Designing a minibinder against a Planomicrobium NUDIX protein

The starting design was a 63-residue minibinder, modelled against a NUDIX domain-containing protein from Planomicrobium. All structures and binding effects described here were inferred by computation, and none was observed in an experiment.

Target sequence, possibly one domain of the protein: MYFEKLLSSEEKTEGVGKTVHRTAARAVITRNGKILLVRSARGTYGLPGGGVEEGESYAEALLREVAEETGYINCEVKNKIGVVTERRKDRFEENTYFQMVSHYYLCDLLDDSKASQQPEDYEWEPGTAAVWVEPDQAIRENRVALEQDEGQVFIRRENFVLAEVLCNFDNLRKMKAEI

Starting binder sequence: MWFNLKFIKLDFPELTKKELRKLYAGVEKLLKAGNPSVIKIGDDIFVSAEELSKLVIEIYKSQ

Predicted structure:
Amino acid sequence: MYFEKLLSSEEKTEGVGKTVHRTAARAVITRNGKILLVRSARGTYGLPGGGVEEGESYAEALLREVAEETGYINCEVKNKIGVVTERRKDRFEENTYFQMVSHYYLCDLLDDSKASQQPEDYEWEPGTAAVWVEPDQAIRENRVALEQDEGQVFIRRENFVLAEVLCNFDNLRKMKAEI
Amino acid sequence: MWFNLKFIKLDFPELTKKELRKLYAGVEKLLKAGNPSVIKIGDDIFVSAEELSKLVIEIYKSQ
């Protein structure tokens, strides 16, 4: 499988102003019909991952983010399985557009070892937790959250990816088994 | 409108970890100074939408 998706606001994005670019890498980790997700303090789900830092490869960013957000320290990055691009007007600066490109990779846990260390400075993120959940359950809960607050723009991105995973479990299982 | 600081990462996913740290520091500084655009209620810290916008714009300009 390989997905490409553009999530764009219906507003014009013609060449007036500047674009702020962000690059992220996100991990798809599946086990026994479930996917490893981060549940937020608002009860929404997202794939482990985040922004690629200067000087990092995508693999380095994925391993760092998986360890920070889930605690799993023995993760292997495998195939790239999709890209989602988000583009919208910036909420703060006039004539500025925001564009995030999220790269999705199939990853495997080599074992269940978890570090007790937690990311420092997460005192500002109480109530988040890594959970194993069925993709359709996460999609339903995310949809409920979106109905209550349409300002949670990243939920549409994550639900698109979760739907792709749900529909392609057999292909993902075959990709993981290839040695 | 007011934003609860504990949900800022969820409300503004476009901000990087470095930008979020700068934002948290800016809000904390205003809180310590007694600025009325930042208030604490129990363990929650709220920042006005107007002040949040100013802080983010300053962060963008520093890059």
């Amino acid at each position: 499988m390989y997905f490409e998706k553009l999530l764009s606001s219906e507003e014009k994005t013609e060449g007036v102003g500047k674009t702020v670019h962000r690059t992220a890498a996100r991990a798809v980790i599946t086990r026994n019909g479930k996917i490893l997700l981060v549940r937020s303090a608002r009860g929404t789900y997202g794939l482990p991952g985040g922004g690629v830092e200067e000087g990092e490869s995508y693999a380095e960013a994925l391993l760092r983010e998986v360890a920070e957000e889930t605690g799993y320290i023995n993760c292997e990055v495998k195939n790239k399985i999709g890209v989602v691009t988000e583009r919208r007007k910036d909420r703060f600066e006039e004539n500025t557009y925001f564009q995030m490109v999220s790269h999705y990779y199939l990853c495997d846990l080599l074992d269940d070892s978890k570090a007790s260390q937690q990311p420092e400075d997460y005192e500002w993120e109480p109530g988040t937790a890594a959970v194993w959940v069925e993709p359709d359950q996460a999609i339903r809960e995310n949809r409920v959250a979106l109905e209550q607050d349409e300002g949670q723009v990243f939920i549409r991105r994550e639900n698109f990816v979760l739907a792709e995973v749900l529909c392609n479990f057999d292909n993902l299982r075959k990709m993981k088994a290839e040695i | 409108m007011w934003f609860n600081l504990k949900f800022i990462k969820l409300d503004f996913p476009e901000l990087t970890k470095k930008e979020l740290r700068k934002l948290y520091a800016g809000v904390e500084k205003l809180l310590k100074a007694g600025n009325p655009s930042v208030i604490k209620i129990g363990d929650d810290i709220f920042v006005s939408a107007e002040e949040l916008s100013k802080l983010v714009i300053e962060i963008y300009k520093s890059q």

The binder laid a long loop across the target. Along it, L5 rested on the target's W124, F7 and L10 on R42, F12 on R91 and F92, and P13 on F154. The loop's K9, D11 and E14 formed salt bridges with the target's E125, R42 and R88, respectively. From the binder's first helix, K17 paired with the target's E65 and E68, E19 with R22, and R21 with D121, while Y24 lay against W124. From its second helix, V56 touched the target's F92.

Design 1. Swapping Y60->H in the binder's second helix left predicted binding about the same. The tyrosine had only grazed the target's R22, D90 and F92. Histidine made a hydrogen bond to R22, and the binder's E14 picked up contact with F92, but these additions brought no clear benefit. The starting design remained the best so far.

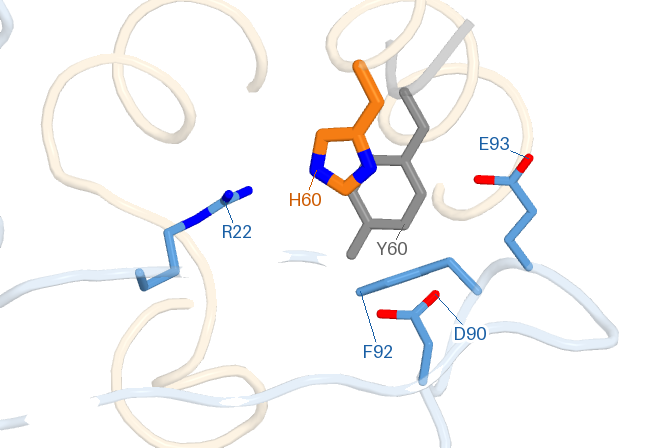
The Y60->H swap beside the target's R22, D90, F92 and E93, with the old side chain in gray, the new one in orange and target residues in blue. These views use one predicted model apiece and draw its polar contacts as dashes; the description keeps to bonds found in a majority of the models.

Design 2. F7->E, in the binder's loop, gave neither a predicted gain nor a loss. Phenylalanine had packed against the target's A41 and R42, whereas glutamate hardly reached R42 and formed no salt bridge with it. The binder shifted, losing its bridges to the target's E68 and D121 while bringing Y60 onto the target's F98. The swap was not kept.

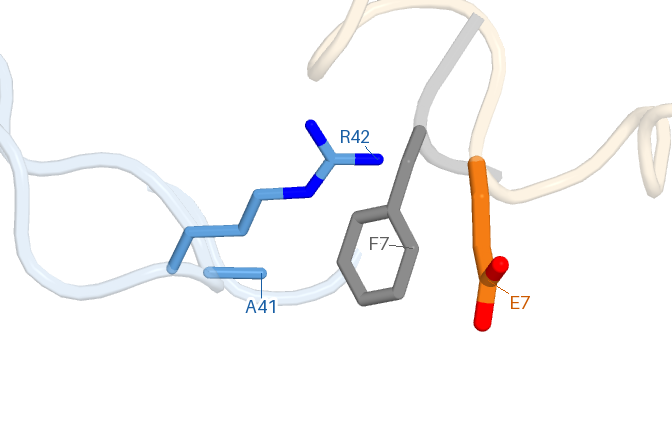
The F7->E swap with the target's A41 and R42.

Design 3. With E14->M, also in the loop, predicted binding was essentially unchanged. Glutamate had bridged to the target's R88 but also sat near the like charge of D90. Methionine kept the backbone hydrogen bond to the target's R22 and packed against R88, F98, Q99 and M100. Added packing and relief from repulsion may have offset the lost salt bridge. The starting design stayed in place.

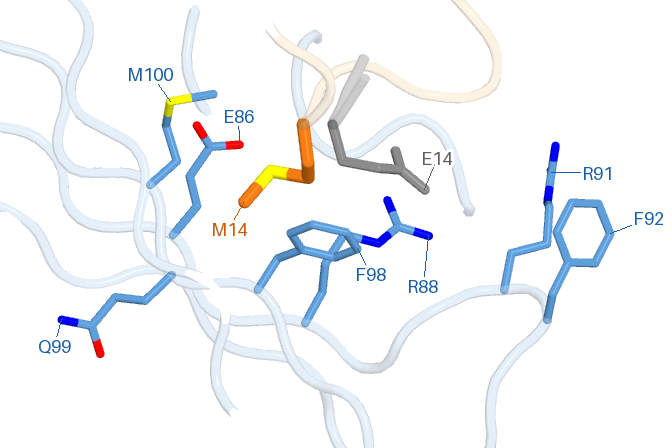
The E14->M swap among target residues including R88, F98, Q99 and M100.

Design 4. Y24->R, in the first helix, was predicted to improve binding. Tyrosine had leaned on the target's W124; arginine instead formed a salt bridge with neighbouring E123. A long, positive side chain plausibly suited this acidic stretch. Elsewhere, the binder's F7 moved from the target's A41 and R42 to P126, and its I57 met the target's E93. This became the best design so far, and R24 was carried forward.

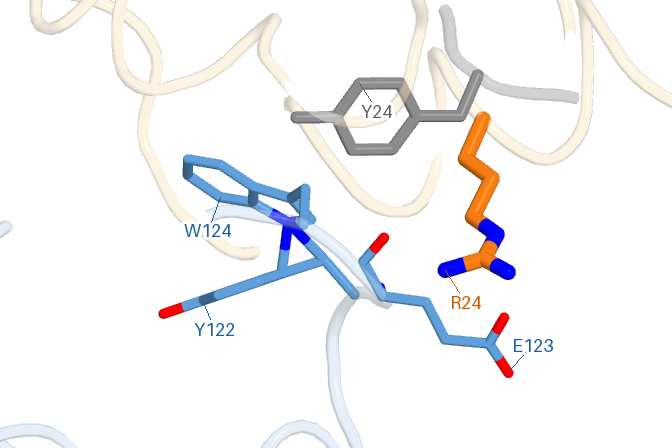
The Y24->R swap beside the target's Y122, E123 and W124.

Design 5. The loop swap K9->N made a poorer predicted binder. In the best design so far, this lysine bridged to the target's E69 and E125. With asparagine, the binder could not be placed reliably, so its new contacts were unknown. A shorter, neutral side chain presumably could not replace a positive charge reaching two carboxylates, and K9 stayed.

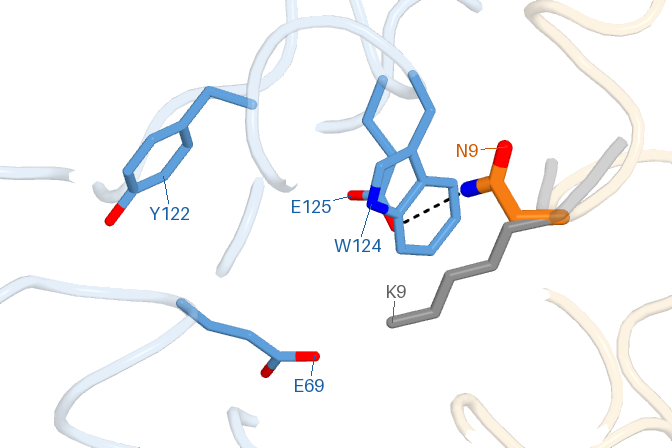
The K9->N swap with the target's E69, Y122, W124 and E125.

Design 6. T16->S, just before the first helix, brought a predicted loss. Threonine had only brushed the target's R22, and serine made similarly faint contact with R22, E53 and E65. Yet the binder shifted: its E14 found new salt bridges, while K9 lost the target's E125 and both D11 and F12 lost contacts with the target's R91. The local contacts did not explain why removing a methyl group had this effect. Threonine was retained.

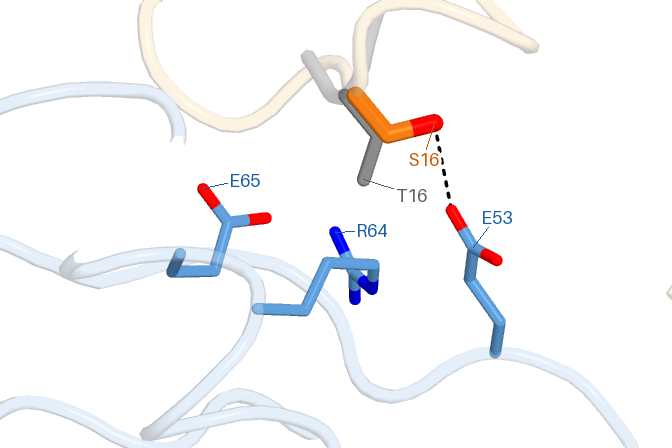
The T16->S swap near the target's E53, R64 and E65, with the old binder laid onto the new pose.

Design 7. E14->L was predicted to impair binding severely. By this stage the glutamate bridged to the target's R91 and packed against F92 and F98; the leucine variant had no dependable binding pose. Lost charge alone was an incomplete explanation, since methionine had been tolerated in design 3. Branched leucine may have fitted less well than the flexible glutamate or methionine, or the salt bridge may have mattered more once R24 was present. E14 was kept.

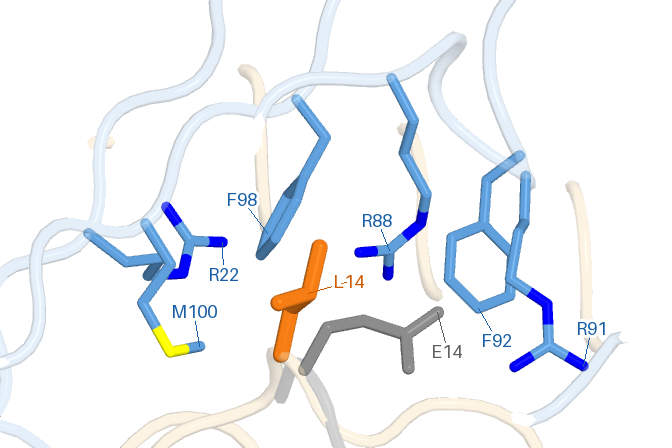
The E14->L swap among target residues including R88, R91, F92 and F98, with the variant laid onto the earlier design's pose.

Design 8. E19->R, in the first helix, produced a poorer predicted binder. Glutamate had formed a salt bridge with the target's R22, and the arginine variant settled into no trustworthy pose. The swap removed R22's acidic partner and probably added repulsion between two positive charges. It was discarded.

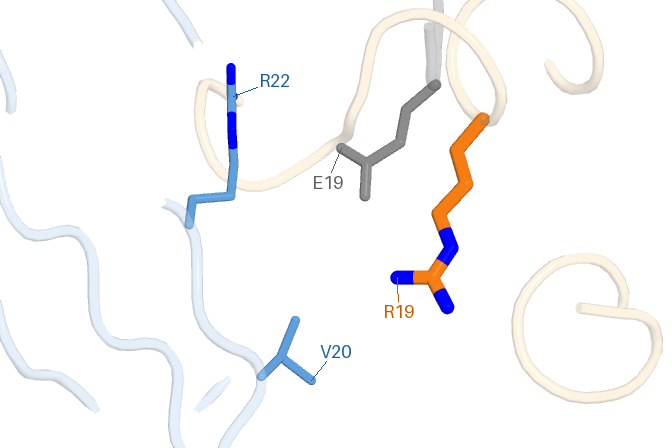
The E19->R swap with the target's V20 and R22.

Design 9. A predicted loss followed the loop swap D11->E. Aspartate had held the target in two ways, bridging to R42 through its side chain and hydrogen bonding to R91 through its backbone. With glutamate, the binder's placement was uncertain. The charge was the same, so the extra methylene group may have made it hard to satisfy both contacts at once. D11 remained.

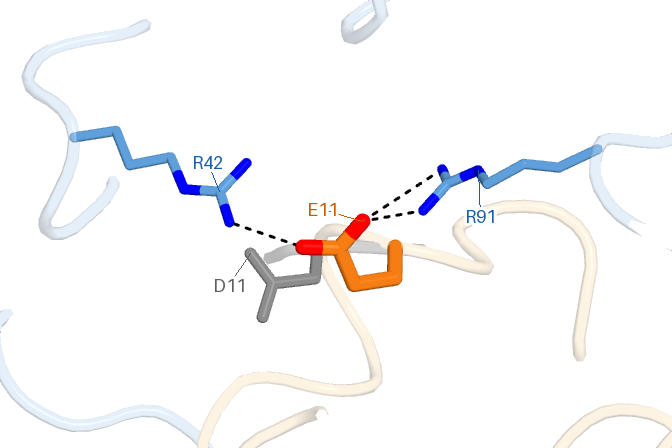
The D11->E swap with the target's R42 and R91.

Design 10. R24->L was predicted to impair binding. Leucine packed on the target's Y122 but gave up the salt bridge to E123, and the binder's F7 slid from the target's P126 back to A41 and R42. Both tyrosine and leucine had now fared worse than arginine here, suggesting that charge pairing was worth more than nonpolar packing alone. R24 was kept.

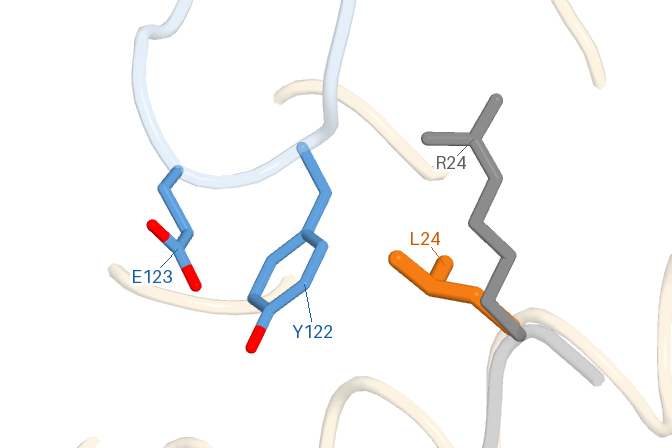
The R24->L swap beside the target's Y122 and E123.

Design 11. F7->K gave a poorer predicted binder. Phenylalanine had rested on the target's P126, while lysine found no lasting partner. The binder shifted and made some new packing contacts, but lost the bridges from its K9 to the target's E125 and from its E14 to R91. Since glutamate had been tolerated on the starting design, losing the ring may not have been the whole cause; a positive charge near the target's R42 could have contributed. F7 stayed.

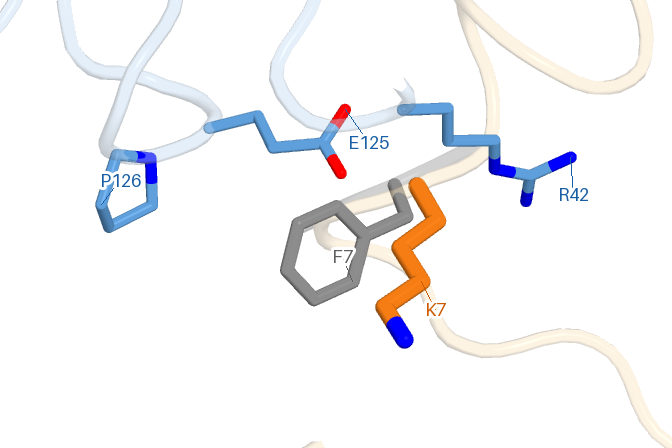
The F7->K swap with the target's R42, E125 and P126.

Design 12. The loop swap L10->F came with a large predicted loss. Leucine had fitted against the target's S40 and R42, and with phenylalanine no reliable complex emerged. Both side chains are hydrophobic, so the likelier problem was a larger, rigid ring in a space suited to leucine. The swap was dropped.

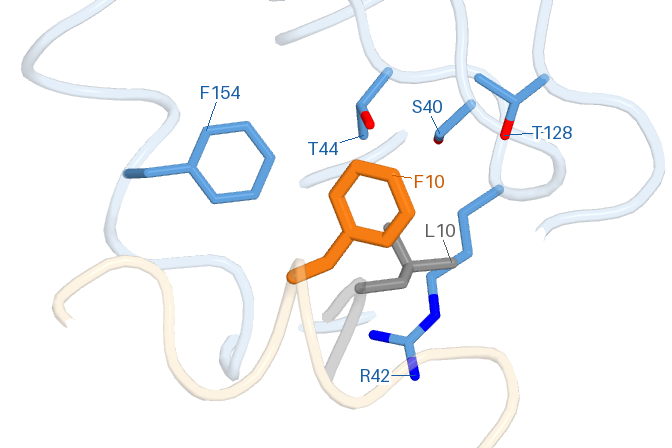
The L10->F swap among the target's S40, R42, T44, T128 and F154.

Design 13. A49->I, in the second helix, made a better predicted binder. Neither alanine nor isoleucine kept any regular contact with the target, so direct contacts did not explain the gain. The binder's S53 came to rest on the target's F92 while Y60 left it, hinting that the bulkier residue had adjusted how this helix sat. This became the best design so far, carrying R24 and I49.

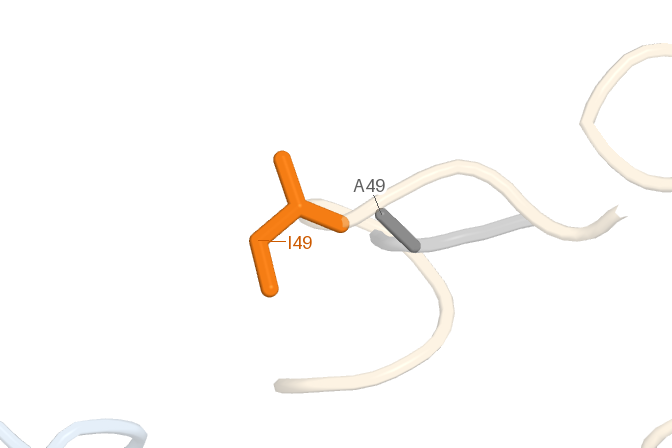
The A49->I swap, with no target residue close enough to be drawn.

Design 14. Y60->R was predicted to improve binding greatly. Tyrosine had packed on the target's V20 and hydrogen bonded to D90. Arginine kept the V20 contact and formed salt bridges with D90 and E93, which apparently outweighed its closeness to the target's positive R22. Histidine, shorter and mostly uncharged, had offered no such pairing in design 1. The binder's R24 also regained its bridge to the target's E123. R60 joined R24 and I49 in the best design so far.

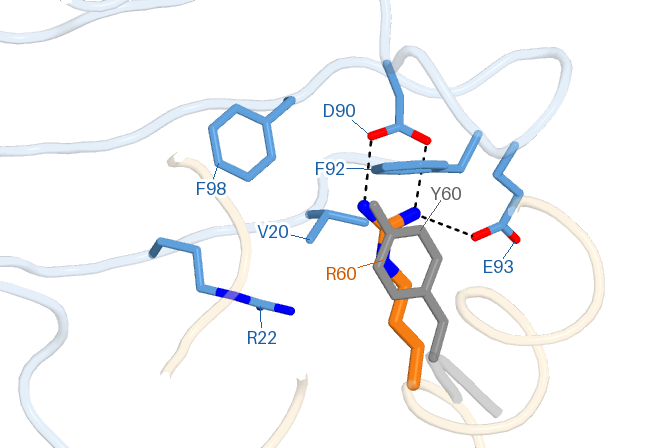
The Y60->R swap among target residues including V20, R22, D90 and E93.

Design 15. F12->Y, in the loop, resulted in a predicted loss. Both rings packed against the target's R91 and F92, so the contacts offered no clear reason. The added hydroxyl may have been partly shielded from water without finding a hydrogen-bond partner. F12 was retained.

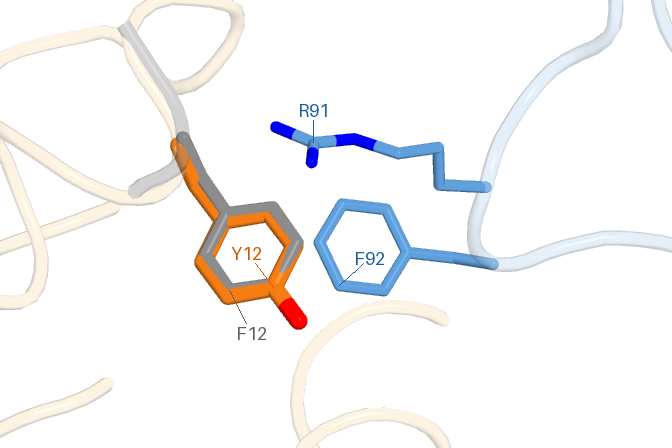
The F12->Y swap with the target's R91 and F92.

Design 16. F7->W made no appreciable difference to predicted binding. Tryptophan preserved phenylalanine's contact with the target's P126 and also reached A41. The site evidently had room for a larger ring, but the extra surface brought no advantage, and the best design so far kept F7.

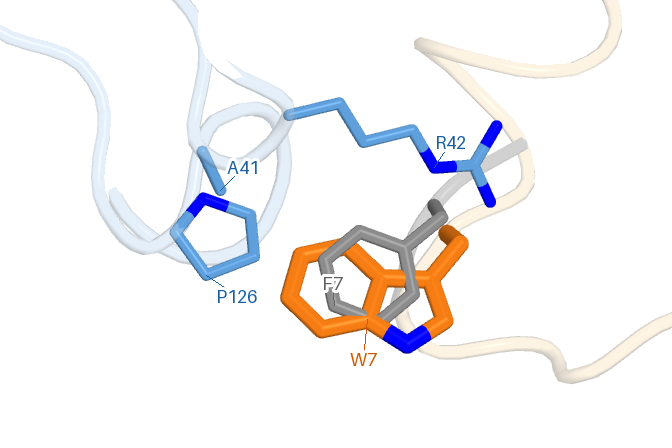
The F7->W swap with the target's A41, R42 and P126.

Design 17. E19->N was predicted to impair binding. The salt bridge to the target's R22 disappeared, and asparagine held no persistent contact in its place. The binder's K17 also lost its bridge to the target's D121. Together with design 8, this suggested that the position needed a negative charge, since even a neutral replacement was costly. E19 stayed.

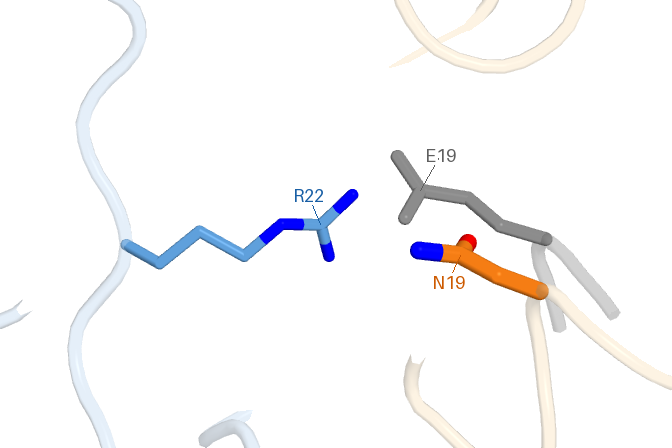
The E19->N swap with the target's R22.

Design 18. S53->D, in the second helix, made a much poorer predicted binder. Serine had sat against the target's F92, whereas aspartate formed a salt bridge with R91. Despite that bridge and some new loop contacts, the binder's L52 lost the target's F92, P13 lost F154, and R24 lost E123. A carboxylate probably suited the aromatic surface badly, and pairing it with R91 may have pulled other contacts out of line. The swap was not kept.

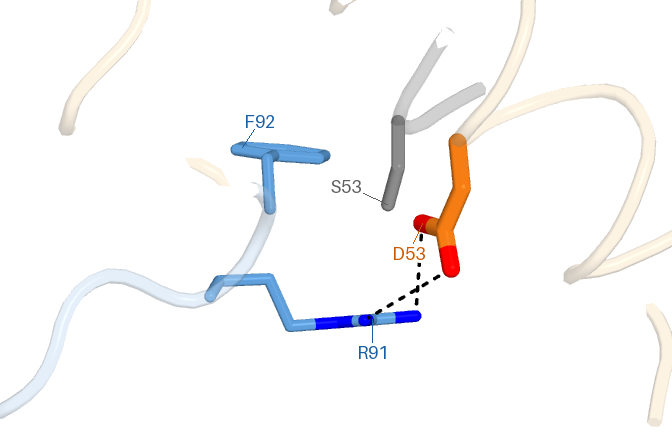
The S53->D swap with the target's R91 and F92.

The best design overall was design 14, which combined Y24->R, A49->I and Y60->R. It was a far better predicted binder than the starting design, and its interface was modelled with confidence.

Final binder sequence: MWFNLKFIKLDFPELTKKELRKLRAGVEKLLKAGNPSVIKIGDDIFVSIEELSKLVIEIRKSQ

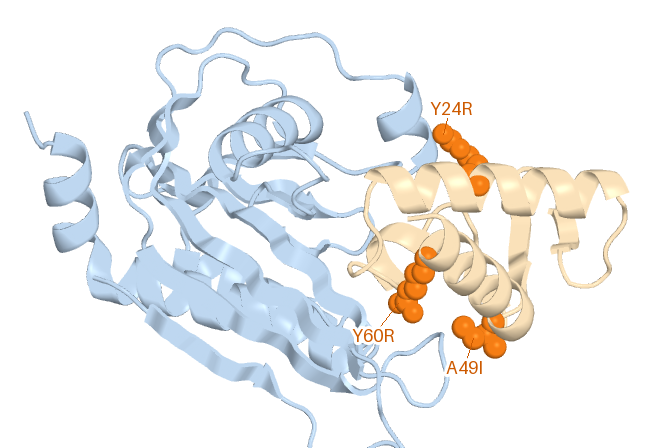
The whole final complex, with the target in pale blue, the binder in pale orange and the side chains that differ from the start as orange spheres.

For this target, the predictions favored charges matched to their partners around a closely fitted loop. Arginine suited binder position 60, facing the target's D90 and E93, and position 24, facing E123. Lysine was preferred to asparagine at position 9, beside the target's E125. Opposite the target's arginines, the predictions favored acids: aspartate at 11 for R42, glutamate at 19 for R22, and glutamate at 14 for R88 and R91, although methionine was tolerated at 14 in the starting design.

The target's F92 was the centre of the modelled packing, touched by the binder's F12, E14, L15, L52, S53 and V56. Here the predictions favored plain phenylalanine at 12 and small, neutral serine at 53. They also favored leucine at 10 against the target's R42, threonine at 16 and, apparently indirectly, isoleucine at 49. Position 7, on the target's P126, accepted either phenylalanine or tryptophan.

The predictions weighed most heavily against a bulky ring at binder position 10, leucine at 14 and aspartate at 53. They also disfavored lysine at 7, a longer acid at 11, and removing the charge at 9, 19 or 24. A new salt bridge was not enough to give a predicted gain when it came at the expense of the surrounding contacts.